The target was a 2'-5' RNA ligase family protein from Chryseobacterium. Its site combined a helical face, adjacent strands and a connecting loop.

Target sequence: MLHHYSIVIHPQDSIIDLFKFFKKKLYNTIGKYGSYNSIAHITILEFDATDEELIFIIERLKRITLKEIPFDAVFDKVICSESSKAIFILPNKIGDEIFKKLLTKIRKQIKGDGNKSNAHLTIGRKLKPEQLKKSEDIFHDIKFDFHCNQIALRRLNEDIRQFEIIQIFPFHGKSCKETTEQLFFEF

Starting 69-residue minibinder: MRRRRLRFIARTGGRRYRLEVPLDRPEARFARLVAFIFLRRRGGRLYAQVLVFDADTYDVLANVRSRLD

This is the structural model for those sequences.
């Protein structure tokens, strides 16, 4: 059976929760939009595979992540793009170069689609021009640390048209003992 | 005008750290708030990046980085 998959950098829960707040801000500005409920991630590639082909892809991901060292990057650039019809956040220059090395490494070993974009975290996509215009200036002073320590393999659930995580691949390279932790407070 | 301050205790690596974040915006004085704190160790030093939101409007009211140790 042929299924549709994606390989993504899966964020820590703190980033997922942060992006829920960004998505709520966008929702409050433009109303309901299709990607509101999607979980934040950095897409590496998408591909179709049979169950037999998937076994080899999983083995490759395991080998890559066995030696991959977790790293930190700063995201600090909000883009409202008419050409991409999206609002997303980019890493700074140092982070972009580190992500580029990781994405290139995986893209060389696993053939697929959507493998040309630089690393980014999406707040909203498939936005209409009027939605983008309303949203131009709602995200100010955004800057956060991203701890990159894992990749997820996801399968498209055709019934609900959503990707579901089927396997997580933690990075097992030399530990740096550094962590990013999220604390949540209401006042 | 006195500015509102948020105070937290952050726990990481088996240690506790005190953190204060001043909020300079007038609208923050009486706002319901949500704060996200990201802890990072770099060069042997511990930092917190703090994002503070208005819980009702989702506006960013502070975005600060503080050294904890």
């Amino acid at each position: 059976m042929l299924h549709h998959y994606s390989i993504v950098i899966h964020p820590q829960d703190s980033i997922i929760d942060l992006f829920k707040f960004f998505k709520k801000k966008l929702y409050n500005t433009i109303g309901k939009y299709g990607s509101y409920n999607s979980i934040a991630h950095i897409t590496i590639l998408e591909f179709d595979a049979t169950d037999e082909e998937l076994i080899f892809i999983i083995e490759r991901l395991k080998r890559i992540t066995l030696k991959e060292i977790p790293f930190d990057a700063v995201f600090d650039k909000v883009i409202c793009s008419e050409s991409s019809k999206a609002i997303f956040i980019l890493p700074n220059k140092i982070g972009d170069e580190i992500f580029k090395k990781l994405l290139t490494k995986i893209r060389k070993q696993i053939k697929g689609d959507g493998n040309k974009s630089n690393a980014h975290l999406t707040i909203g996509r498939k936005l209409k021009p009027e939605q983008l215009k309303k949203s131009e200036d709602i995200f100010h002073d955004i800057k956060f640390d991203f701890h990159c320590n894992q990749i997820a393999l996801r399968r498209l659930n055709e019934d609900i048209r959503q990707f579901e995580i089927i396997q997580i691949f933690p990075f097992h390279g030399k530990s740096c003992k550094e962590t990013t932790e999220q604390l949540f407070f209401e006042f | 005008m006195r500015r509102r301050r948020l105070r937290f205790i952050a726990r990481t690596g088996g240690r506790r750290y005190r953190l204060e974040v001043p909020l300079d915006r007038p609208e923050a004085r009486f706002a319901r708030l949500v704060a996200f704190i990201f802890l990072r160790r770099r060069g042997g030093r511990l930092y917190a990046q703090v994002l503070v939101f208005d819980a009702d409007t989702y506006d960013v009211l502070a975005n600060v980085r503080s050294r904890l140790d």

The helical face ran from target Ser14 to Asn28, the loop spanned His140 to Lys143, and the strands carried Asp72 and Asp145. Initially, the binder's third strand also paired with the target's C-terminal tail, Glu181 to Phe187. All binding labels here rest on computed assessments of predicted structures, and nothing was measured. Each design introduced replacements into the parent, the best binder up to that point.

## Design 1

Ile37Phe/Arg40Tyr was predicted to be neutral, so the starting design remained the parent. Phe37 kept the backbone hydrogen bond to target Leu183 but lost isoleucine's packing against Leu183 and Phe185. Tyr40 still touched target Asp145 but, being uncharged, gave up the salt bridges to Asp72 and Asp145.

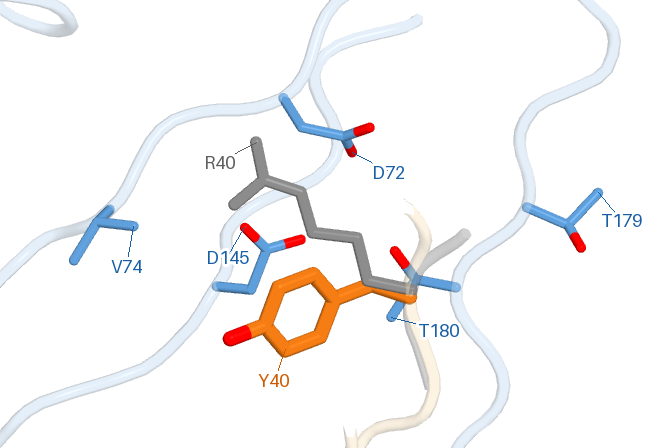
Arg40Tyr near target Asp72 and Asp145, with the old side chain gray, the new one orange and target residues blue. Only one of the repeated predictions is pictured each time, with dashes for its possible hydrogen bonds; the discussion ignores those that don't recur across predictions.

## Design 2

Ala35Leu/Arg41Asn was also predicted to be neutral. Position 35 traded a backbone hydrogen bond with target Phe185 for packing against Phe187, which binder Phe8 no longer contacted. Asn41, like the arginine, only grazed the target around Glu178.

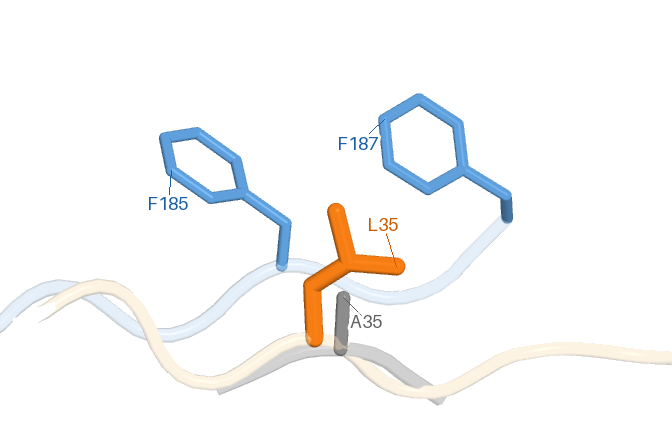
Ala35Leu beside target Phe185 and Phe187.

## Design 3

With Leu33Ile/Arg41Ser, predicted binding was essentially unchanged. Ile33 lost leucine's hydrogen bond and packing with target Phe187, and Ser41 remained peripheral. Binder Phe8, Val34 and Ala35 also lost tail contacts, suggesting that this end of the strand pairing contributed little.

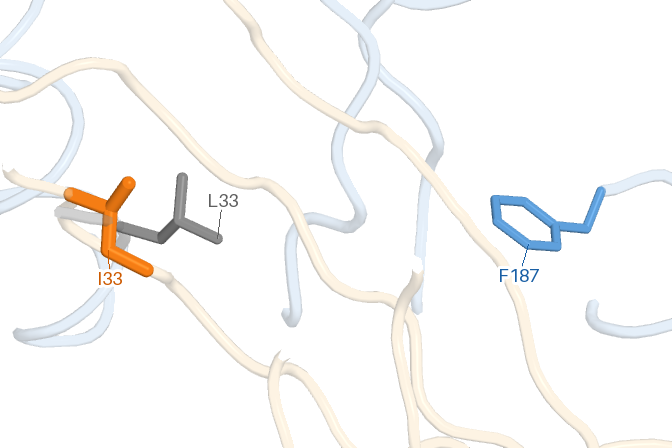
Leu33Ile beside target Phe187.

## Design 4

Phe53Tyr/Asn63His was expected to give a weaker binder, and no reliable pose emerged. In the parent, Phe53 lay against target Leu18, Phe21 and Phe22, while Asn63 hydrogen-bonded to the Asp141 backbone. A hydroxyl may have suited that hydrophobic patch poorly, or histidine may have disrupted the hydrogen bond.

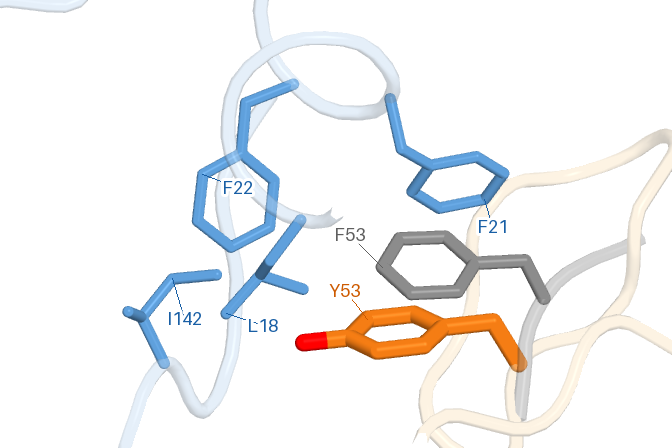
Phe53Tyr among target Leu18, Phe21, Phe22 and Ile142.

## Design 5

Leu6Met/Arg42Tyr was predicted to be deleterious, and the binder could not be placed with confidence. Leu6 had rested on target Phe187, and Arg42 had only brushed Glu178. These sparse contacts did not explain the result.

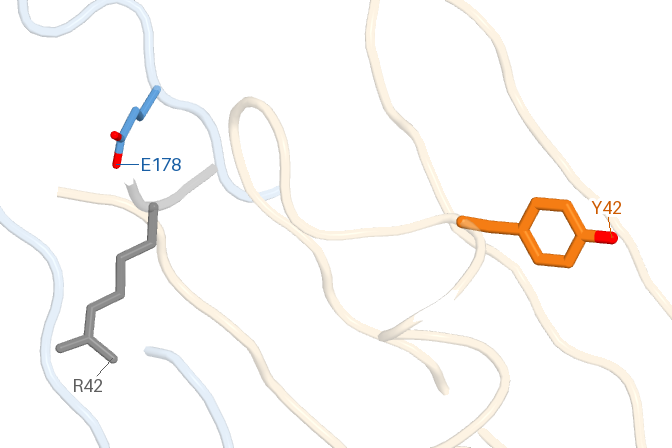
Arg42Tyr near target Glu178, overlaid on the parent's pose.

## Design 6

A weaker binder was expected from Phe36Val/Arg41Gly, whose pose was uncertain. Phe36 had spanned target Asp17, Leu18 and Phe21 in the helix and Gln182 and Phe184 in the tail. Valine was probably too small to cover this surface, although glycine could also have loosened the binder's strand.

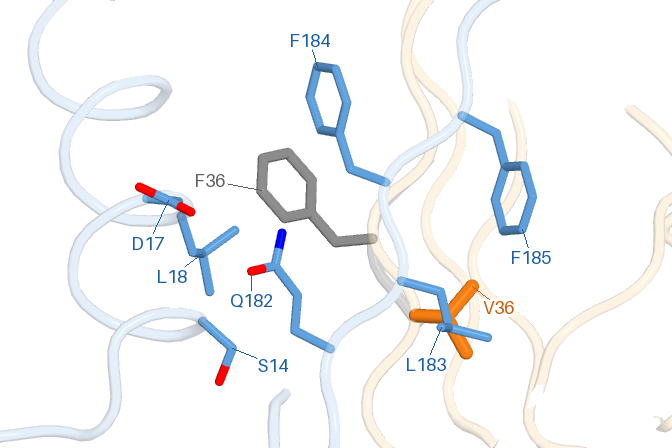
Phe36Val near target Asp17, Leu18 and Phe184, overlaid on the parent's pose.

## Design 7

Arg4Asn/Tyr58Trp was predicted to be deleterious and gave no dependable pose. Arg4 had scarcely reached target Phe187, whereas Tyr58 had packed against Phe21, Lys24, Lys25 and Asn28. The bulkier indole may have fitted this helical surface poorly, but its effect was not isolated.

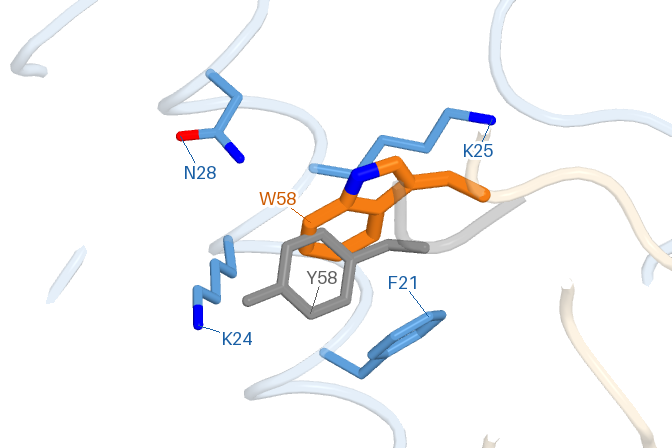
Tyr58Trp against target Phe21, Lys24, Lys25 and Asn28.

## Design 8

The prediction for Ala10Gly/Arg11Gln was neutral. Neither alanine nor glycine at position 10 made a persistent target contact, and Gln11 lost only a glancing approach to target Glu181. Both first-strand positions appeared peripheral.

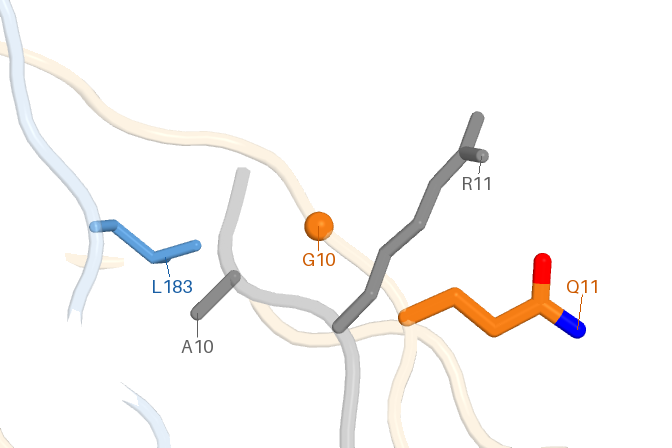
Ala10Gly/Arg11Gln near target Leu183.

## Design 9

Phe36Arg/Asn63Gln was expected to be a weaker binder, with no well-defined pose. Arginine put a charge where the ring had covered target Leu18 and Phe21, and glutamine lengthened the side chain that had bonded to target Asp141. Together with design 6, this suggested a preference for a large hydrophobic residue at 36, although both designs carried a second replacement.

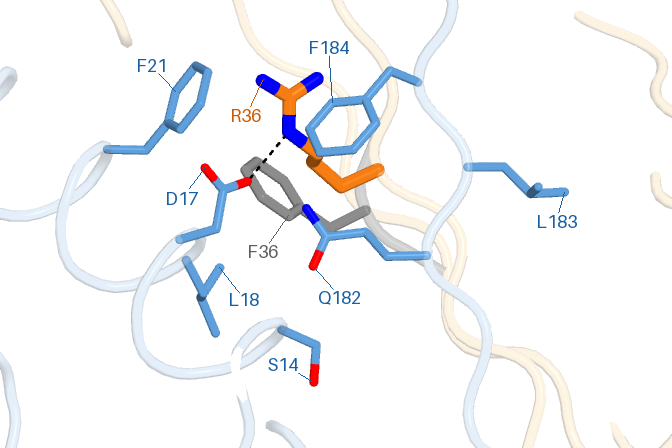
Phe36Arg near target Asp17, Leu18, Phe21 and Phe184.

## Design 10

Arg40Thr/Tyr58Leu was predicted to be neutral. Thr40 touched target Asp72 but formed neither salt bridge. Leu58 still covered target Phe21, Lys24 and Lys25, losing only Asn28, so an aromatic ring seemed dispensable there.

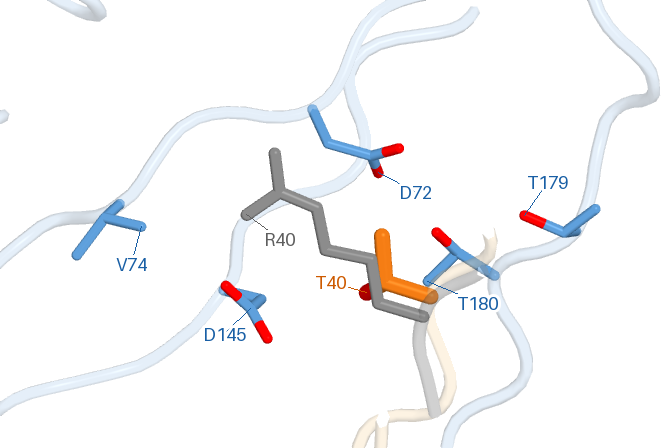
Arg40Thr near target Asp72, Val74 and Asp145.

## Design 11

Arg40Val/Tyr58Phe likewise left predicted binding about the same. Val40 packed against target Asp72 and Asp145, further suggesting that position 40 did not need a charge. Phe58 retained contact with target Phe21, Lys24 and Lys25 and added a backbone hydrogen bond to Lys25.

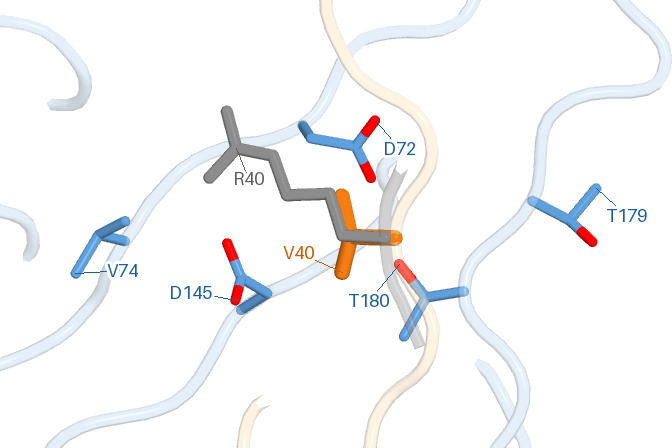
Arg40Val near target Asp72, Val74 and Asp145.

## Design 12

Ile9Glu/Gln49Asn was expected to be a much stronger binder and became the parent. Position 9 had no lasting target contact before or after, and Asn49, like glutamine, only skirted target Lys143, Phe144 and Asp145.

The changes lay elsewhere. Binder Asn63 gained a hydrogen bond to the target Lys143 backbone, and binder Arg65 packed against that lysine, while binder Arg40 lost its bridge to target Asp72 and binder Leu51 left target Leu18. The shorter amide may have let the sheet settle against the target loop, but neither replacement was tested alone.

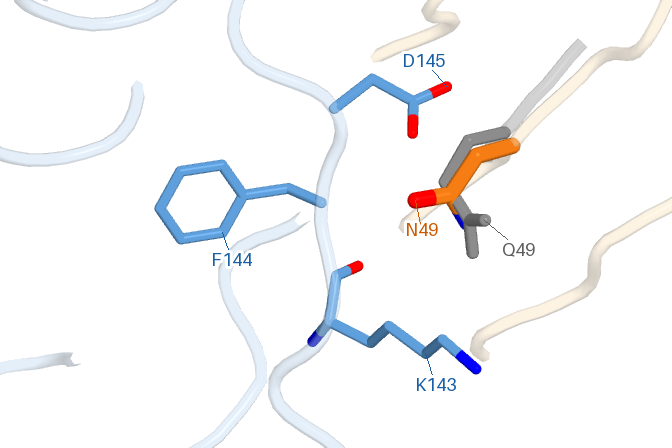
Gln49Asn beside target Lys143, Phe144 and Asp145.

## Design 13

Phe38Met/Tyr58Ser was predicted to be strongly deleterious, leaving the pose unresolved. In the parent, Phe38 contacted target Ile15 and Gln182, and Tyr58 covered Phe21, Lys24 and Lys25. Serine probably lacked the nonpolar bulk that leucine and phenylalanine had preserved, and flexible methionine may have been a poor substitute for the ring at 38.

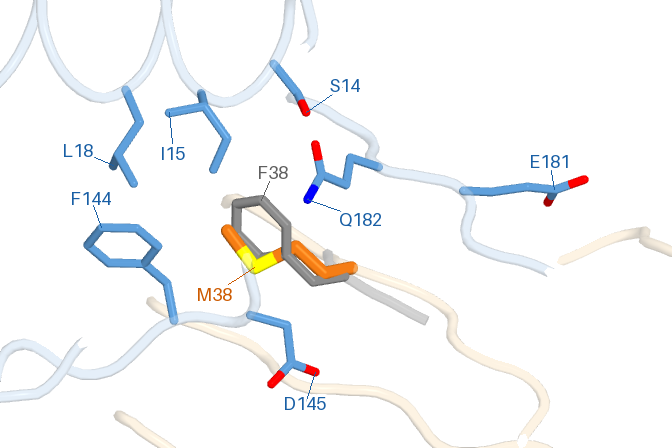
Phe38Met near target Ile15, Leu18, Phe144 and Gln182.

## Design 14

Arg40Asn/Asp59Tyr was predicted to be highly beneficial and was carried forward as the new parent. Asn40 kept the packing against target Asp72 and Asp145, exchanging the Asp145 salt bridge for a hydrogen bond. Tyr59 gave up aspartate's salt bridge with target Lys25 and lay against His140.

The pose shifted. Binder Ile37 and Arg41 gained backbone hydrogen bonds to target Ser14 and Asp72, respectively, and binder Phe38 reached Ser14. Binder Arg25 and Asn63 lost their polar links to target Asp141. A short hydrogen-bond donor and a new aromatic contact plausibly favored this arrangement, though their contributions could not be separated.

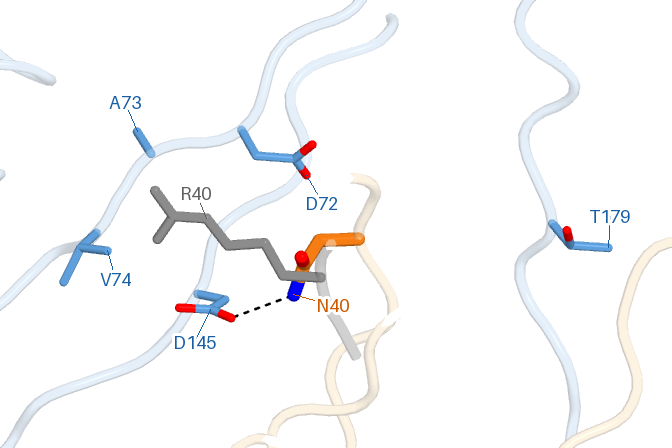
Arg40Asn near target Asp72, Val74 and Asp145.

## Design 15

Glu9Asp/Ile37Met was expected to be a much weaker binder than the new parent. Position 9 remained out of contact. The pose shifted, and Met37 exchanged the hydrogen bond to target Ser14 for pairing with Leu183 and packing against Leu183 and Phe185, as in the starting design. Binder Phe38 and Asn40 lost interactions with target Asp145, and binder Arg41 lost its bond to Asp72. Renewed tail contact apparently did not compensate.

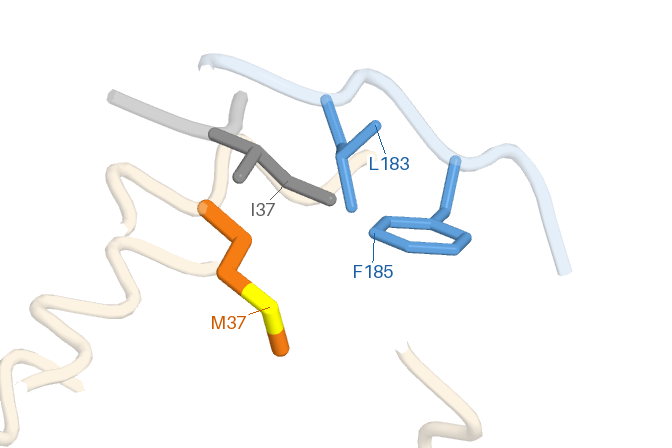
Ile37Met beside target Leu183 and Phe185.

## Design 16

For Leu6Phe/Phe53Trp the prediction was strongly deleterious, and no trustworthy pose was obtained. Leu6 had no regular target contact in this parent, whereas Phe53 sat among target Leu18, Phe21, Phe22 and Ile142. Tryptophan, like tyrosine earlier, may have been too large or polar for this patch. However, both replacements of Leu6 also appeared in designs predicted to be weaker, so an effect on the binder's fold remained possible.

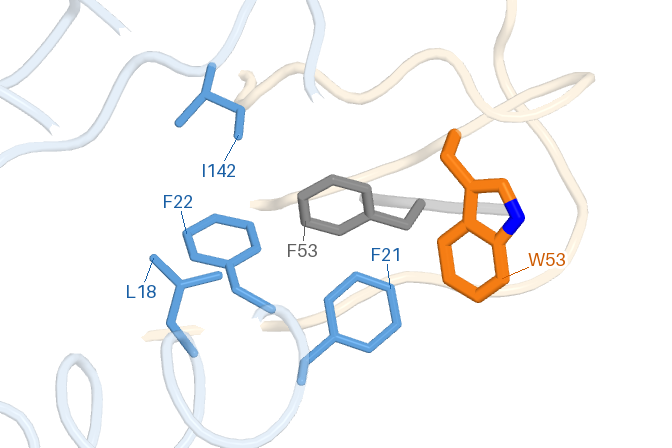
Phe53Trp among target Leu18, Phe21, Phe22 and Ile142.

## Design 17

Thr12Asn/Ile37Tyr was expected to be a far weaker binder, and its placement was uncertain. Thr12 had made no stable target contact in the parent, and Ile37 had formed the backbone hydrogen bond to target Ser14. Phenylalanine had been tolerated at 37 in the starting pose, so any penalty for a ring may have been specific to the shifted one. The contacts did not settle the cause.

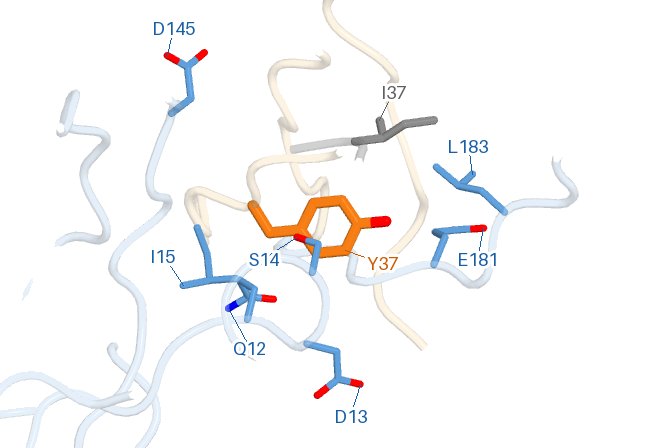
Ile37Tyr near target Ser14, Ile15 and Leu183, overlaid on the parent's pose.

## Overall best design and target preferences

Design 14, carrying Ile9Glu/Arg40Asn/Gln49Asn/Asp59Tyr, was the best overall. Its interface was modelled with confidence, and it was expected to be a much stronger binder than the starting design.

Final sequence: MRRRRLRFEARTGGRRYRLEVPLDRPEARFARLVAFIFLNRRGGRLYANVLVFDADTYYVLANVRSRLD

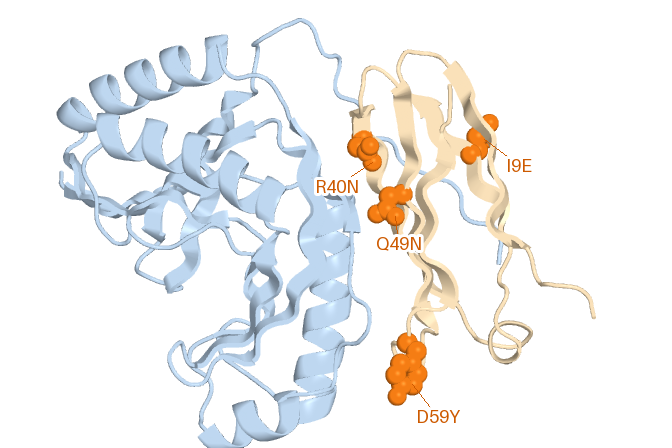
The final complex, with the target pale blue, the binder pale orange and side chains that differ from the start as orange spheres.

The predictions favored hydrophobic coverage of the target helix around Ile15, Leu18, Phe21 and Phe22. Binder Phe36, Phe38 and Phe53 supplied most of it, supported by Val34 and Leu51. Position 58 appeared to need moderate nonpolar bulk against target Phe21 and Lys25, with tyrosine, phenylalanine and leucine all tolerated in the starting pose.

Beside this patch, the favored design surrounded target Asp145 with short amides at binder positions 40 and 49 and salt bridges from binder Arg42 and Arg65. Binder Ile37, Arg41 and Asn63 made hydrogen bonds involving backbone atoms with target Ser14, Asp72 and Lys143, respectively, and binder Tyr59 covered target His140. Binder Glu9 was retained without an evident interface role.

With the caveat that all replacements came in pairs, the predictions argued against replacing the three central phenylalanines or Asn63, placing serine or tryptophan at 58, or altering Ile37 in the final pose. They also gave little support to pursuing the target's tail at the expense of contacts around Asp72 and Asp145.